The target is a PEP-CTERM protein-sorting domain-containing protein from Geomonas. Its site combines beta strands that offer backbone hydrogen bonds with loops rich in aromatic and other nonpolar side chains.

Target sequence: MRAIWAGILTATLMLGATGIAGATVYTSTTDLDRILFGTGKISWQQEMPGDFTMPYDTVNSAKLTIYSNFVNGGNDYVQVESNFVGTLKNDTGWVWFWNPMESTKFDVASSITAPWGQGHPLDISLFYDERGCLDFLYLDKSVFCLNYNNQAAPVPEPGTMLLLGLGLAGIAIYGKRRRNEA

The starting design is a minibinder of 72 residues: DPPSFFFLFFLRASKKYKKLYPKEVEKKSNFETMLDVEAWAMSIFAKLMEKKRREGLNEFTLKDMMDFLDSQ

The predicted pose of the binder on its target:
Amino acid sequence: MRAIWAGILTATLMLGATGIAGATVYTSTTDLDRILFGTGKISWQQEMPGDFTMPYDTVNSAKLTIYSNFVNGGNDYVQVESNFVGTLKNDTGWVWFWNPMESTKFDVASSITAPWGQGHPLDISLFYDERGCLDFLYLDKSVFCLNYNNQAAPVPEPGTMLLLGLGLAGIAIYGKRRRNEA
Amino acid sequence: DPPSFFFLFFLRASKKYKKLYPKEVEKKSNFETMLDVEAWAMSIFAKLMEKKRREGLNEFTLKDMMDFLDSQ
Repeated sequence: MRAIWAGILTATLMLGATGIAGATVYTSTTDLDRILFGTGKISWQQEMPGDFTMPYDTVNSAKLTIYSNFVNGGNDYVQVESNFVGTLKNDTGWVWFWNPMESTKFDVASSITAPWGQGHPLDISLFYDERGCLDFLYLDKSVFCLNYNNQAAPVPEPGTMLLLGLGLAGIAIYGKRRRNEA
Repeated sequence: DPPSFFFLFFLRASKKYKKLYPKEVEKKSNFETMLDVEAWAMSIFAKLMEKKRREGLNEFTLKDMMDFLDSQ
């Protein structure tokens, strides 16, 4: 009886564990520390979680936040993978040395498409245009936040159930044989 | 209010300005001196931008800016 209860409990826990789909939140920060002027392009990568892959996993949300100062004119375009996702927010400050850091948040979920290999980083580019006299921007850092679900691999049912069945059948046969030896 | 990269640059520039031009600082209010330091720091920043442009570059780091300030 104890072995049967232990077997039932073990199977229940294994089935329960394989049926749990939990959301995972991953965050990566890329420090940039660049003063940019003129017209140009700067590219960098955001680290992706090592266990994330598509089409098996799903993206619940993906947000990219770029921290910058002194952005003006609305001519600083952000590309994530092959998608232009928007421009950096213009700076709201008016005193040069007291200008607070601005942040611009982008929804980048549409840039994360199948197939996506494990450990493949997210490619980011900024196309900046700071051609005015004393025009520049400071690019501080980029923070990526991914909310995703890992899909559990299909449970390999036949082998496990077969081994359990053969074990139980073996115990029954061995027990009957011992009783008949009298 | 975490310090911005410009705040750190401004603090270093302020110390150097006051060392270079003590008589100007003595003649003025703290606010007037703060504005003078900003203009001076902006002029140094503009010189670095122009130097980089002449080199065919369009970027530099905070370290580059601090090193250039120290050389002035």

All structures and outcomes here are computed rather than measured, with each effect judged by comparing predicted interfaces.

At the start, the binder's first helix lays F6 against target F70, W96 and F136, and F10 against target F97. Its third helix runs from target W96 and F97 across to F37. In the loop that follows, binder N58 and F60 pair their backbones with those of target F37 and I35. Each mutant is made from the best design so far and compared with it.

The swap F60W gives a much poorer predicted binder and is dropped. In the binder's loop, F60 rests against target I35 and F37 while its backbone bonds to that of I35. With tryptophan, the binder cannot be placed reliably on the target, so there are no new contacts to read. The larger double ring may not fit where the two backbones come so close.

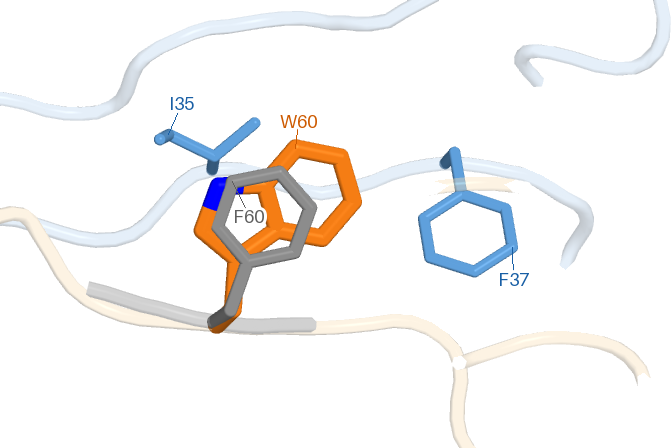
F60W beside target I35 and F37, with the old side chain in gray, the new one in orange and target residues in blue. Here and below, any dashes link polar atoms that lie close in one sampled model; the description keeps to bonds found in a majority of the models.

With M49R/N58D, computed binding falls steeply, and the starting design stays. Binder M49, in the third helix, had touched target F37 and L134, while N58 had hydrogen-bonded to target F37, T39 and Y128. The mutant yields no trustworthy complex. Both swaps bring charge close to nonpolar surface, which could be costly, but their effects cannot be separated.

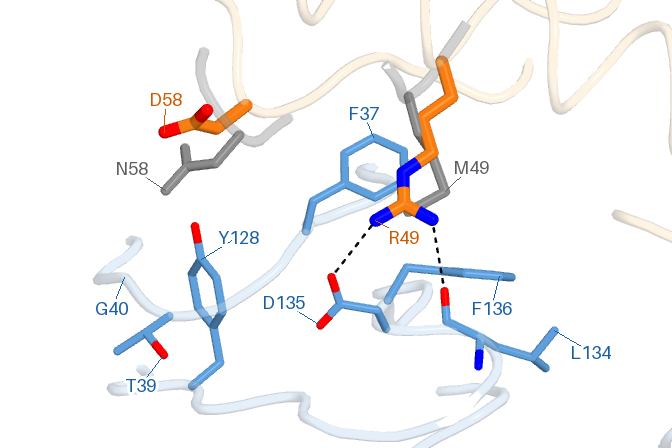
M49R/N58D with target F37, T39, Y128, L134 and F136.

S4N/F9Y is predicted to be advantageous and becomes the best design so far. Just ahead of the binder's first helix, S4 only grazed the target, whereas the longer N4 hydrogen-bonds to the backbone of target N99. Within the helix, F9 had no lasting partner, but Y9 lies against target W96. Binder F6 also trades target F136 for F97. Either swap, or both, could account for the gain.

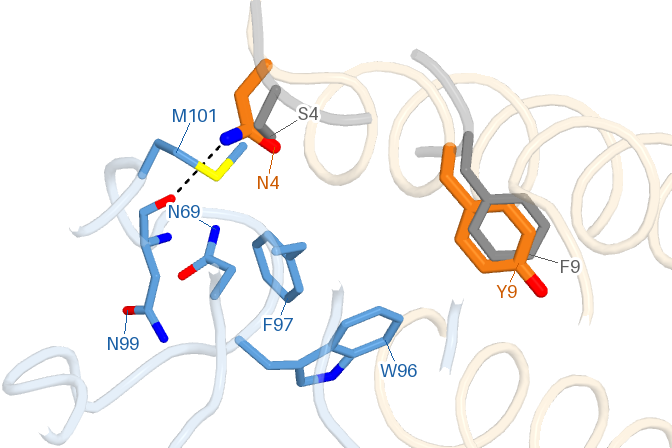
S4N/F9Y with target N69, W96, F97, N99 and M101.

N58I sends computed binding sharply down and is discarded. Binder N58 had bonded to the backbones of target F37 and T39, and the mutant has no dependable bound arrangement. Isoleucine has no side-chain amide to offer a hydrogen bond, and its branching near the backbone may also disturb the loop's shape.

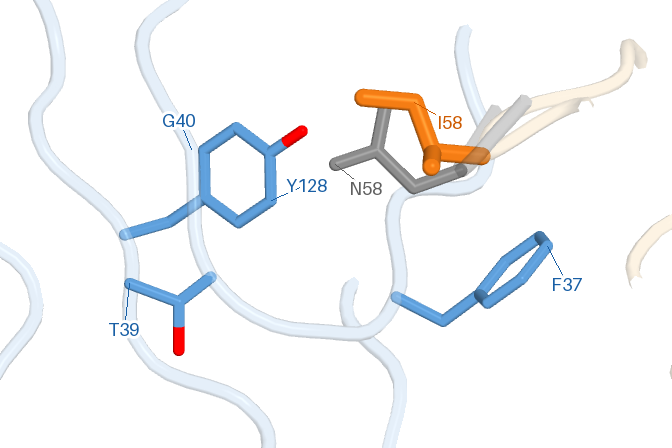
N58I beside target F37, T39, G40 and Y128.

The mutant L62S is a better predicted binder, and the swap is carried forward. In the binder's fourth helix, L62 leaned on target D33, I35 and Y138 and made a backbone hydrogen bond to D33. Serine gives up the packing, keeps that bond and adds one from its hydroxyl to D33. A small polar group seems to suit this acidic neighbour better than a greasy one.

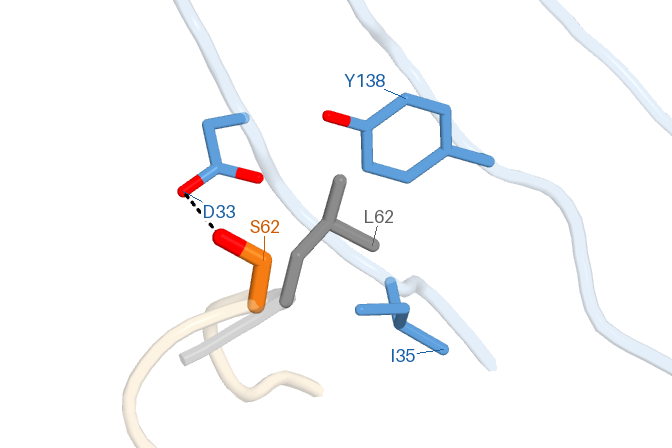
L62S beside target D33, I35 and Y138.

M49I leaves computed binding about where it was, so methionine stays. Binder M49 reaches target F37, L134 and F136, while the shorter isoleucine touches only F37. This suggests that nonpolar contact with F37 is enough at this position.

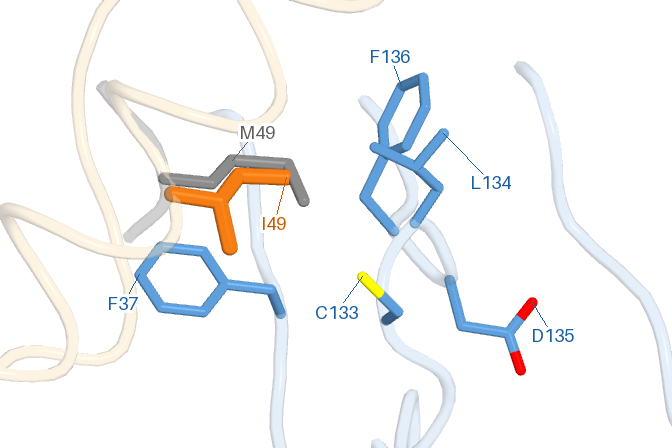
M49I with target F37, L134 and F136.

In the binder's first helix, F10I is predicted to be tolerated, though it is not adopted. Phenylalanine sat against target F97, and isoleucine meets both W96 and F97, while binder A41 loses touch with W96. An aliphatic side chain apparently covers these rings about as well as an aromatic one.

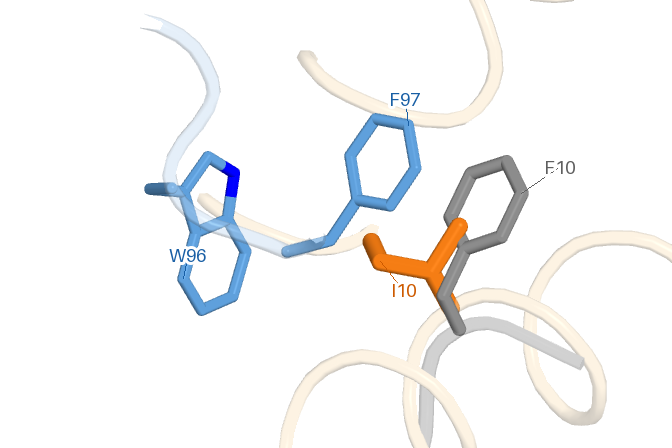
F10I beside target W96 and F97.

Computed binding goes up with F5P, which joins the best design so far. Binder F5 had by now only brushed target I35 and Y138, whereas proline settles against Y138. Nearby, binder F6 regains contact with target I35, and binder F7 recovers a backbone hydrogen bond with target F97. Proline often fits the first turn of a helix, and its rigidity may help position the residues that follow.

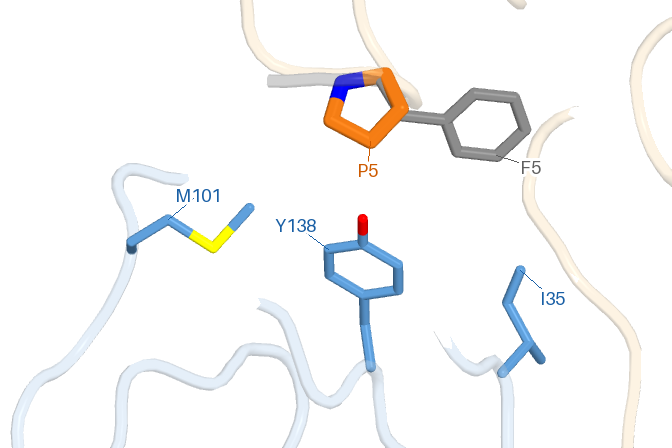
F5P with target I35, M101 and Y138.

E59N makes no real difference to predicted binding and is left out. Both side chains at this binder loop position only skim the target stretch from R34 to F37, so the negative charge seems to contribute little.

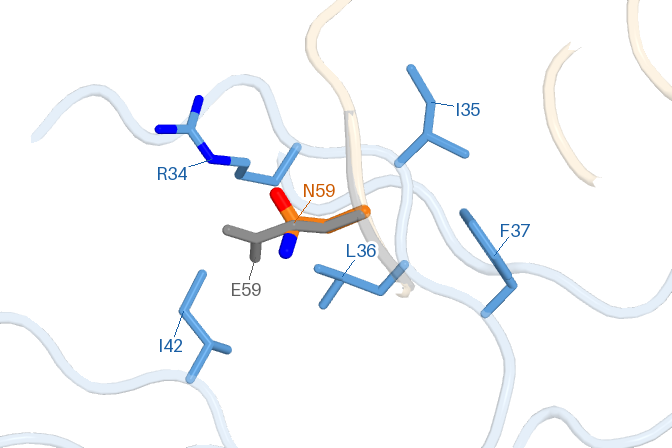
E59N near target R34, I35, L36, F37 and I42.

The pair A41W/F60V is predicted to be severely damaging, and neither swap is kept. In the binder's third helix, W41 presses on target W96, which alanine scarcely reached. Binder V60 retains its backbone bond and packing with target I35 but loses F37. Elsewhere, binder F7 loses its hold on target F97 and W98, and binder R53 its bond to target C133. Crowding by tryptophan, poorer coverage by valine, or both could be responsible.

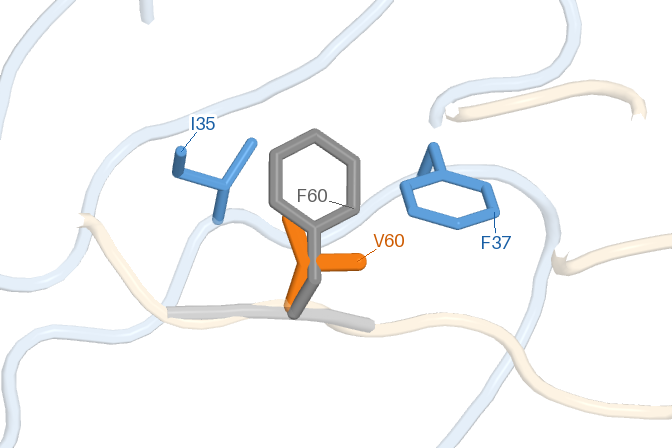
The F60V swap of A41W/F60V, beside target I35 and F37.

M49I, now in the design carrying P5, is again neutral for computed binding and is not retained. This time the binder's isoleucine touches target F37 and F136 and gives up only L134. As before, contact with target L134 looks dispensable.

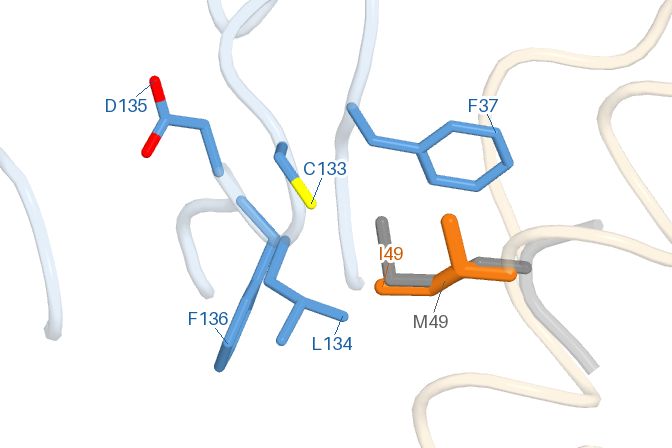
M49I in the design carrying P5, with target F37, L134 and F136.

M49L is neither a better nor a poorer predicted binder, and M49 remains. Leucine keeps target F37 and L134 but lets go of F136. Methionine, isoleucine and leucine all contact target F37, which may be why they are interchangeable here.

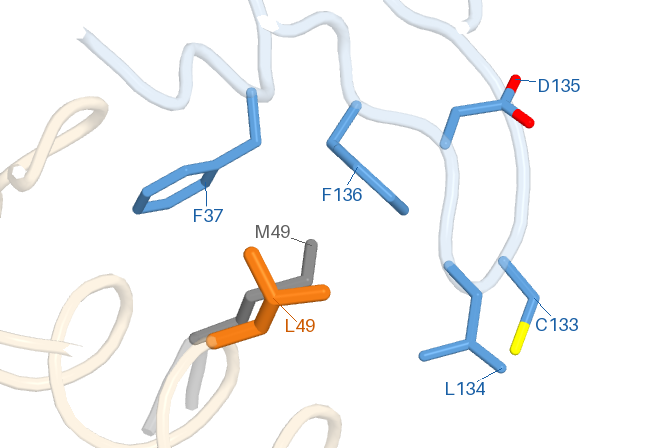
M49L with target F37, L134 and F136.

With F60M, computed binding holds steady, so the best design so far is unchanged. Like phenylalanine, methionine lies across target I35 and F37 and preserves the backbone bond to I35. A ring appears unnecessary if a flexible nonpolar chain can cover the same surface.

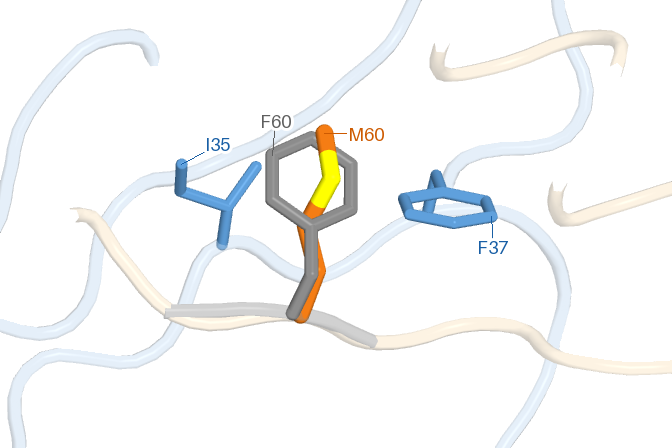
F60M beside target I35 and F37.

S62K is a poorer predicted binder, and serine is kept. The binder's backbone still bonds to target D33, but the side-chain hydrogen bond disappears. Although lysine carries the opposite charge to aspartate, it forms no salt bridge in the model. As the comparison with leucine also suggests, a short, well-placed hydrogen-bond donor seems to be what counts.

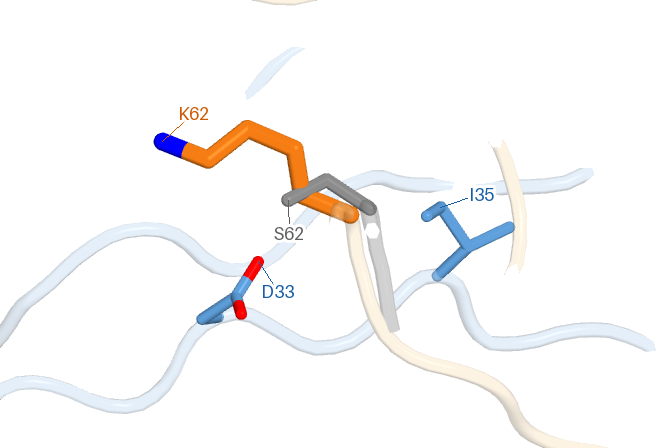
S62K beside target D33 and I35.

The swap F10Y is predicted to be tolerated, without a gain that would carry it forward. Tyrosine rests on target F97 as phenylalanine did, and its hydroxyl finds no bonding partner on the target. Taken with F10I, this suggests that binder position 10 accepts various shapes of nonpolar surface.

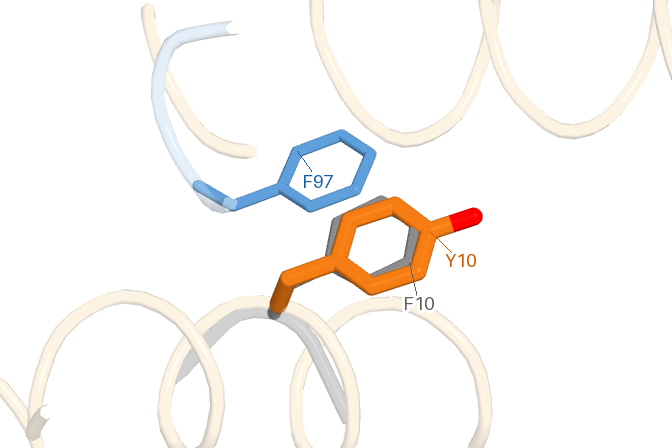
F10Y beside target F97.

Predicted binding barely moves with L57V, and leucine stays. Either residue in the binder's loop makes only glancing contact with target F37. Neighbouring binder N58 loses its side-chain hydrogen bonds to target F37 and Y128, so those particular bonds appear not to be essential.

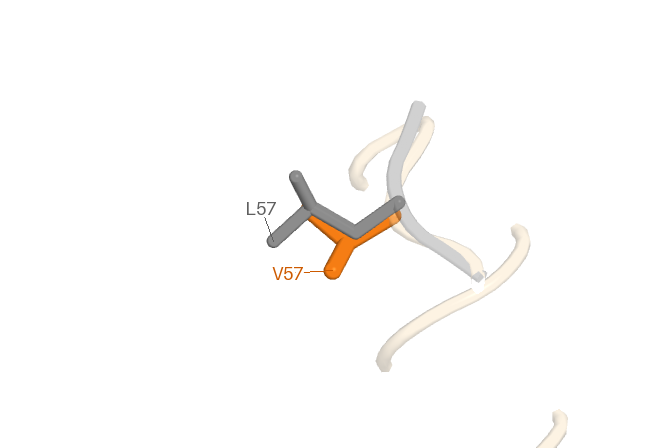
L57V, with no target residue near enough to be drawn.

For N58Y/F60G, computed binding goes down, and the pair is set aside. Both binder positions keep their backbone pairing, and Y58 still touches target F37. However, the asparagine's side-chain bonds to target F37, T39 and Y128 are gone, and glycine has nothing to lay over target I35 and F37. Either loss could matter. The contacts do not explain why this pair costs less than N58I alone did in an earlier design.

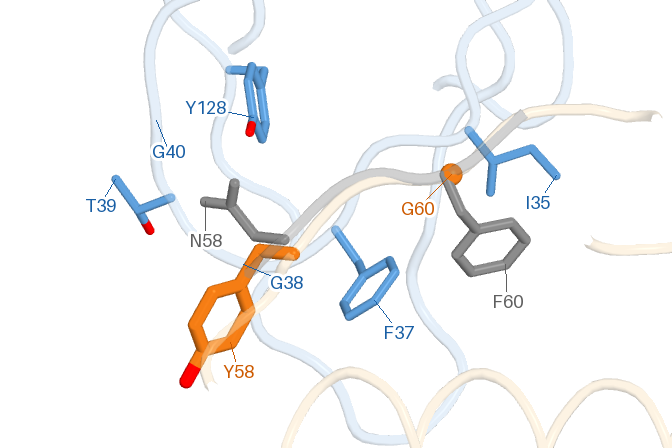
N58Y/F60G with target I35, F37, T39 and Y128.

M34F has no appreciable effect on predicted binding and is not taken up. In this design, neither methionine nor phenylalanine at that spot in the binder's third helix keeps a steady contact with the target, so the ring probably has little to add.

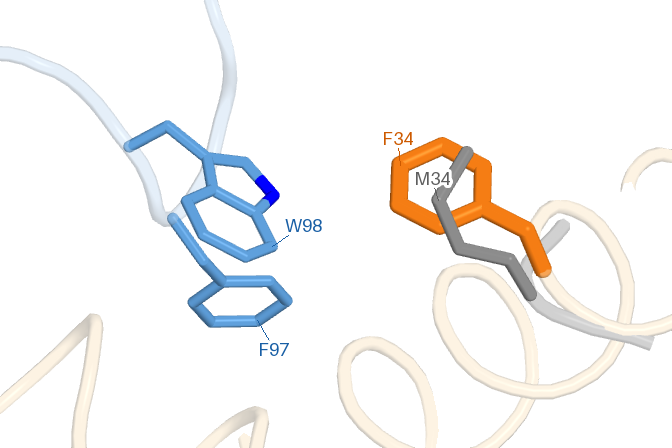
M34F with target F97 and W98.

The best design overall carries S4N/F5P/F9Y/L62S. It is a far better predicted binder than the start, and its interface is modelled with confidence.

Its sequence is: DPPNPFFLYFLRASKKYKKLYPKEVEKKSNFETMLDVEAWAMSIFAKLMEKKRREGLNEFTSKDMMDFLDSQ

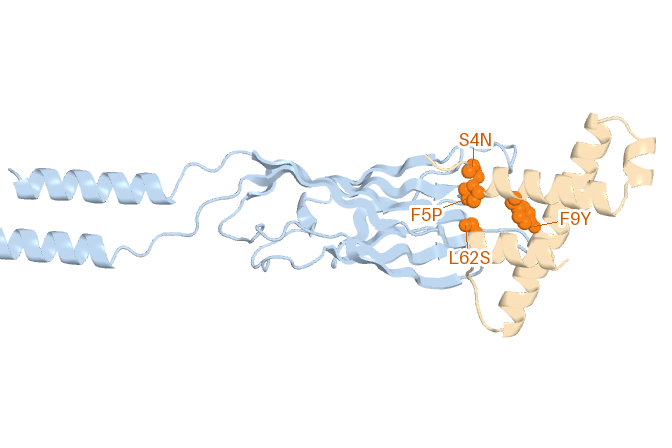
The whole final complex, with the target in pale blue, the binder in pale orange and the side chains of S4N/F5P/F9Y/L62S as orange spheres.

Against this target, the predictions favor a binder that covers the exposed nonpolar side chains while pairing with the backbone beside them. In the first helix, binder F6 sits among target I35, F70, W96, F97, F136 and Y138, and binder F7 bonds to the backbone of target F97 and touches W98. In the third helix, binder E38 and M42 meet target W96, binder F45 meets target I35 and F136, and binder M49, K52 and R53 gather around target F37. Of these binder residues only M49 was varied, so the case for the others rests on modelled contacts alone.

The binder loop that pairs with target I35 and F37 is where single swaps do the most predicted harm. It is best served by asparagine at 58 and by phenylalanine or methionine at 60. Binder position 49 accepts methionine, leucine or isoleucine, and position 10 accepts phenylalanine, tyrosine or isoleucine. Around this core, the predictions favor proline at 5 against target Y138, serine at 62 bonding to target D33, and asparagine at 4 together with tyrosine at 9. The swaps at loosely engaged binder positions 34, 57 and 59 change little.

The predictions argue against tryptophan at 60, isoleucine at 58, and leucine or lysine in place of serine at 62. They also disfavor M49R/N58D, A41W/F60V and N58Y/F60G, each judged only as a pair and each altering the binder loop that lies along target I35 and F37.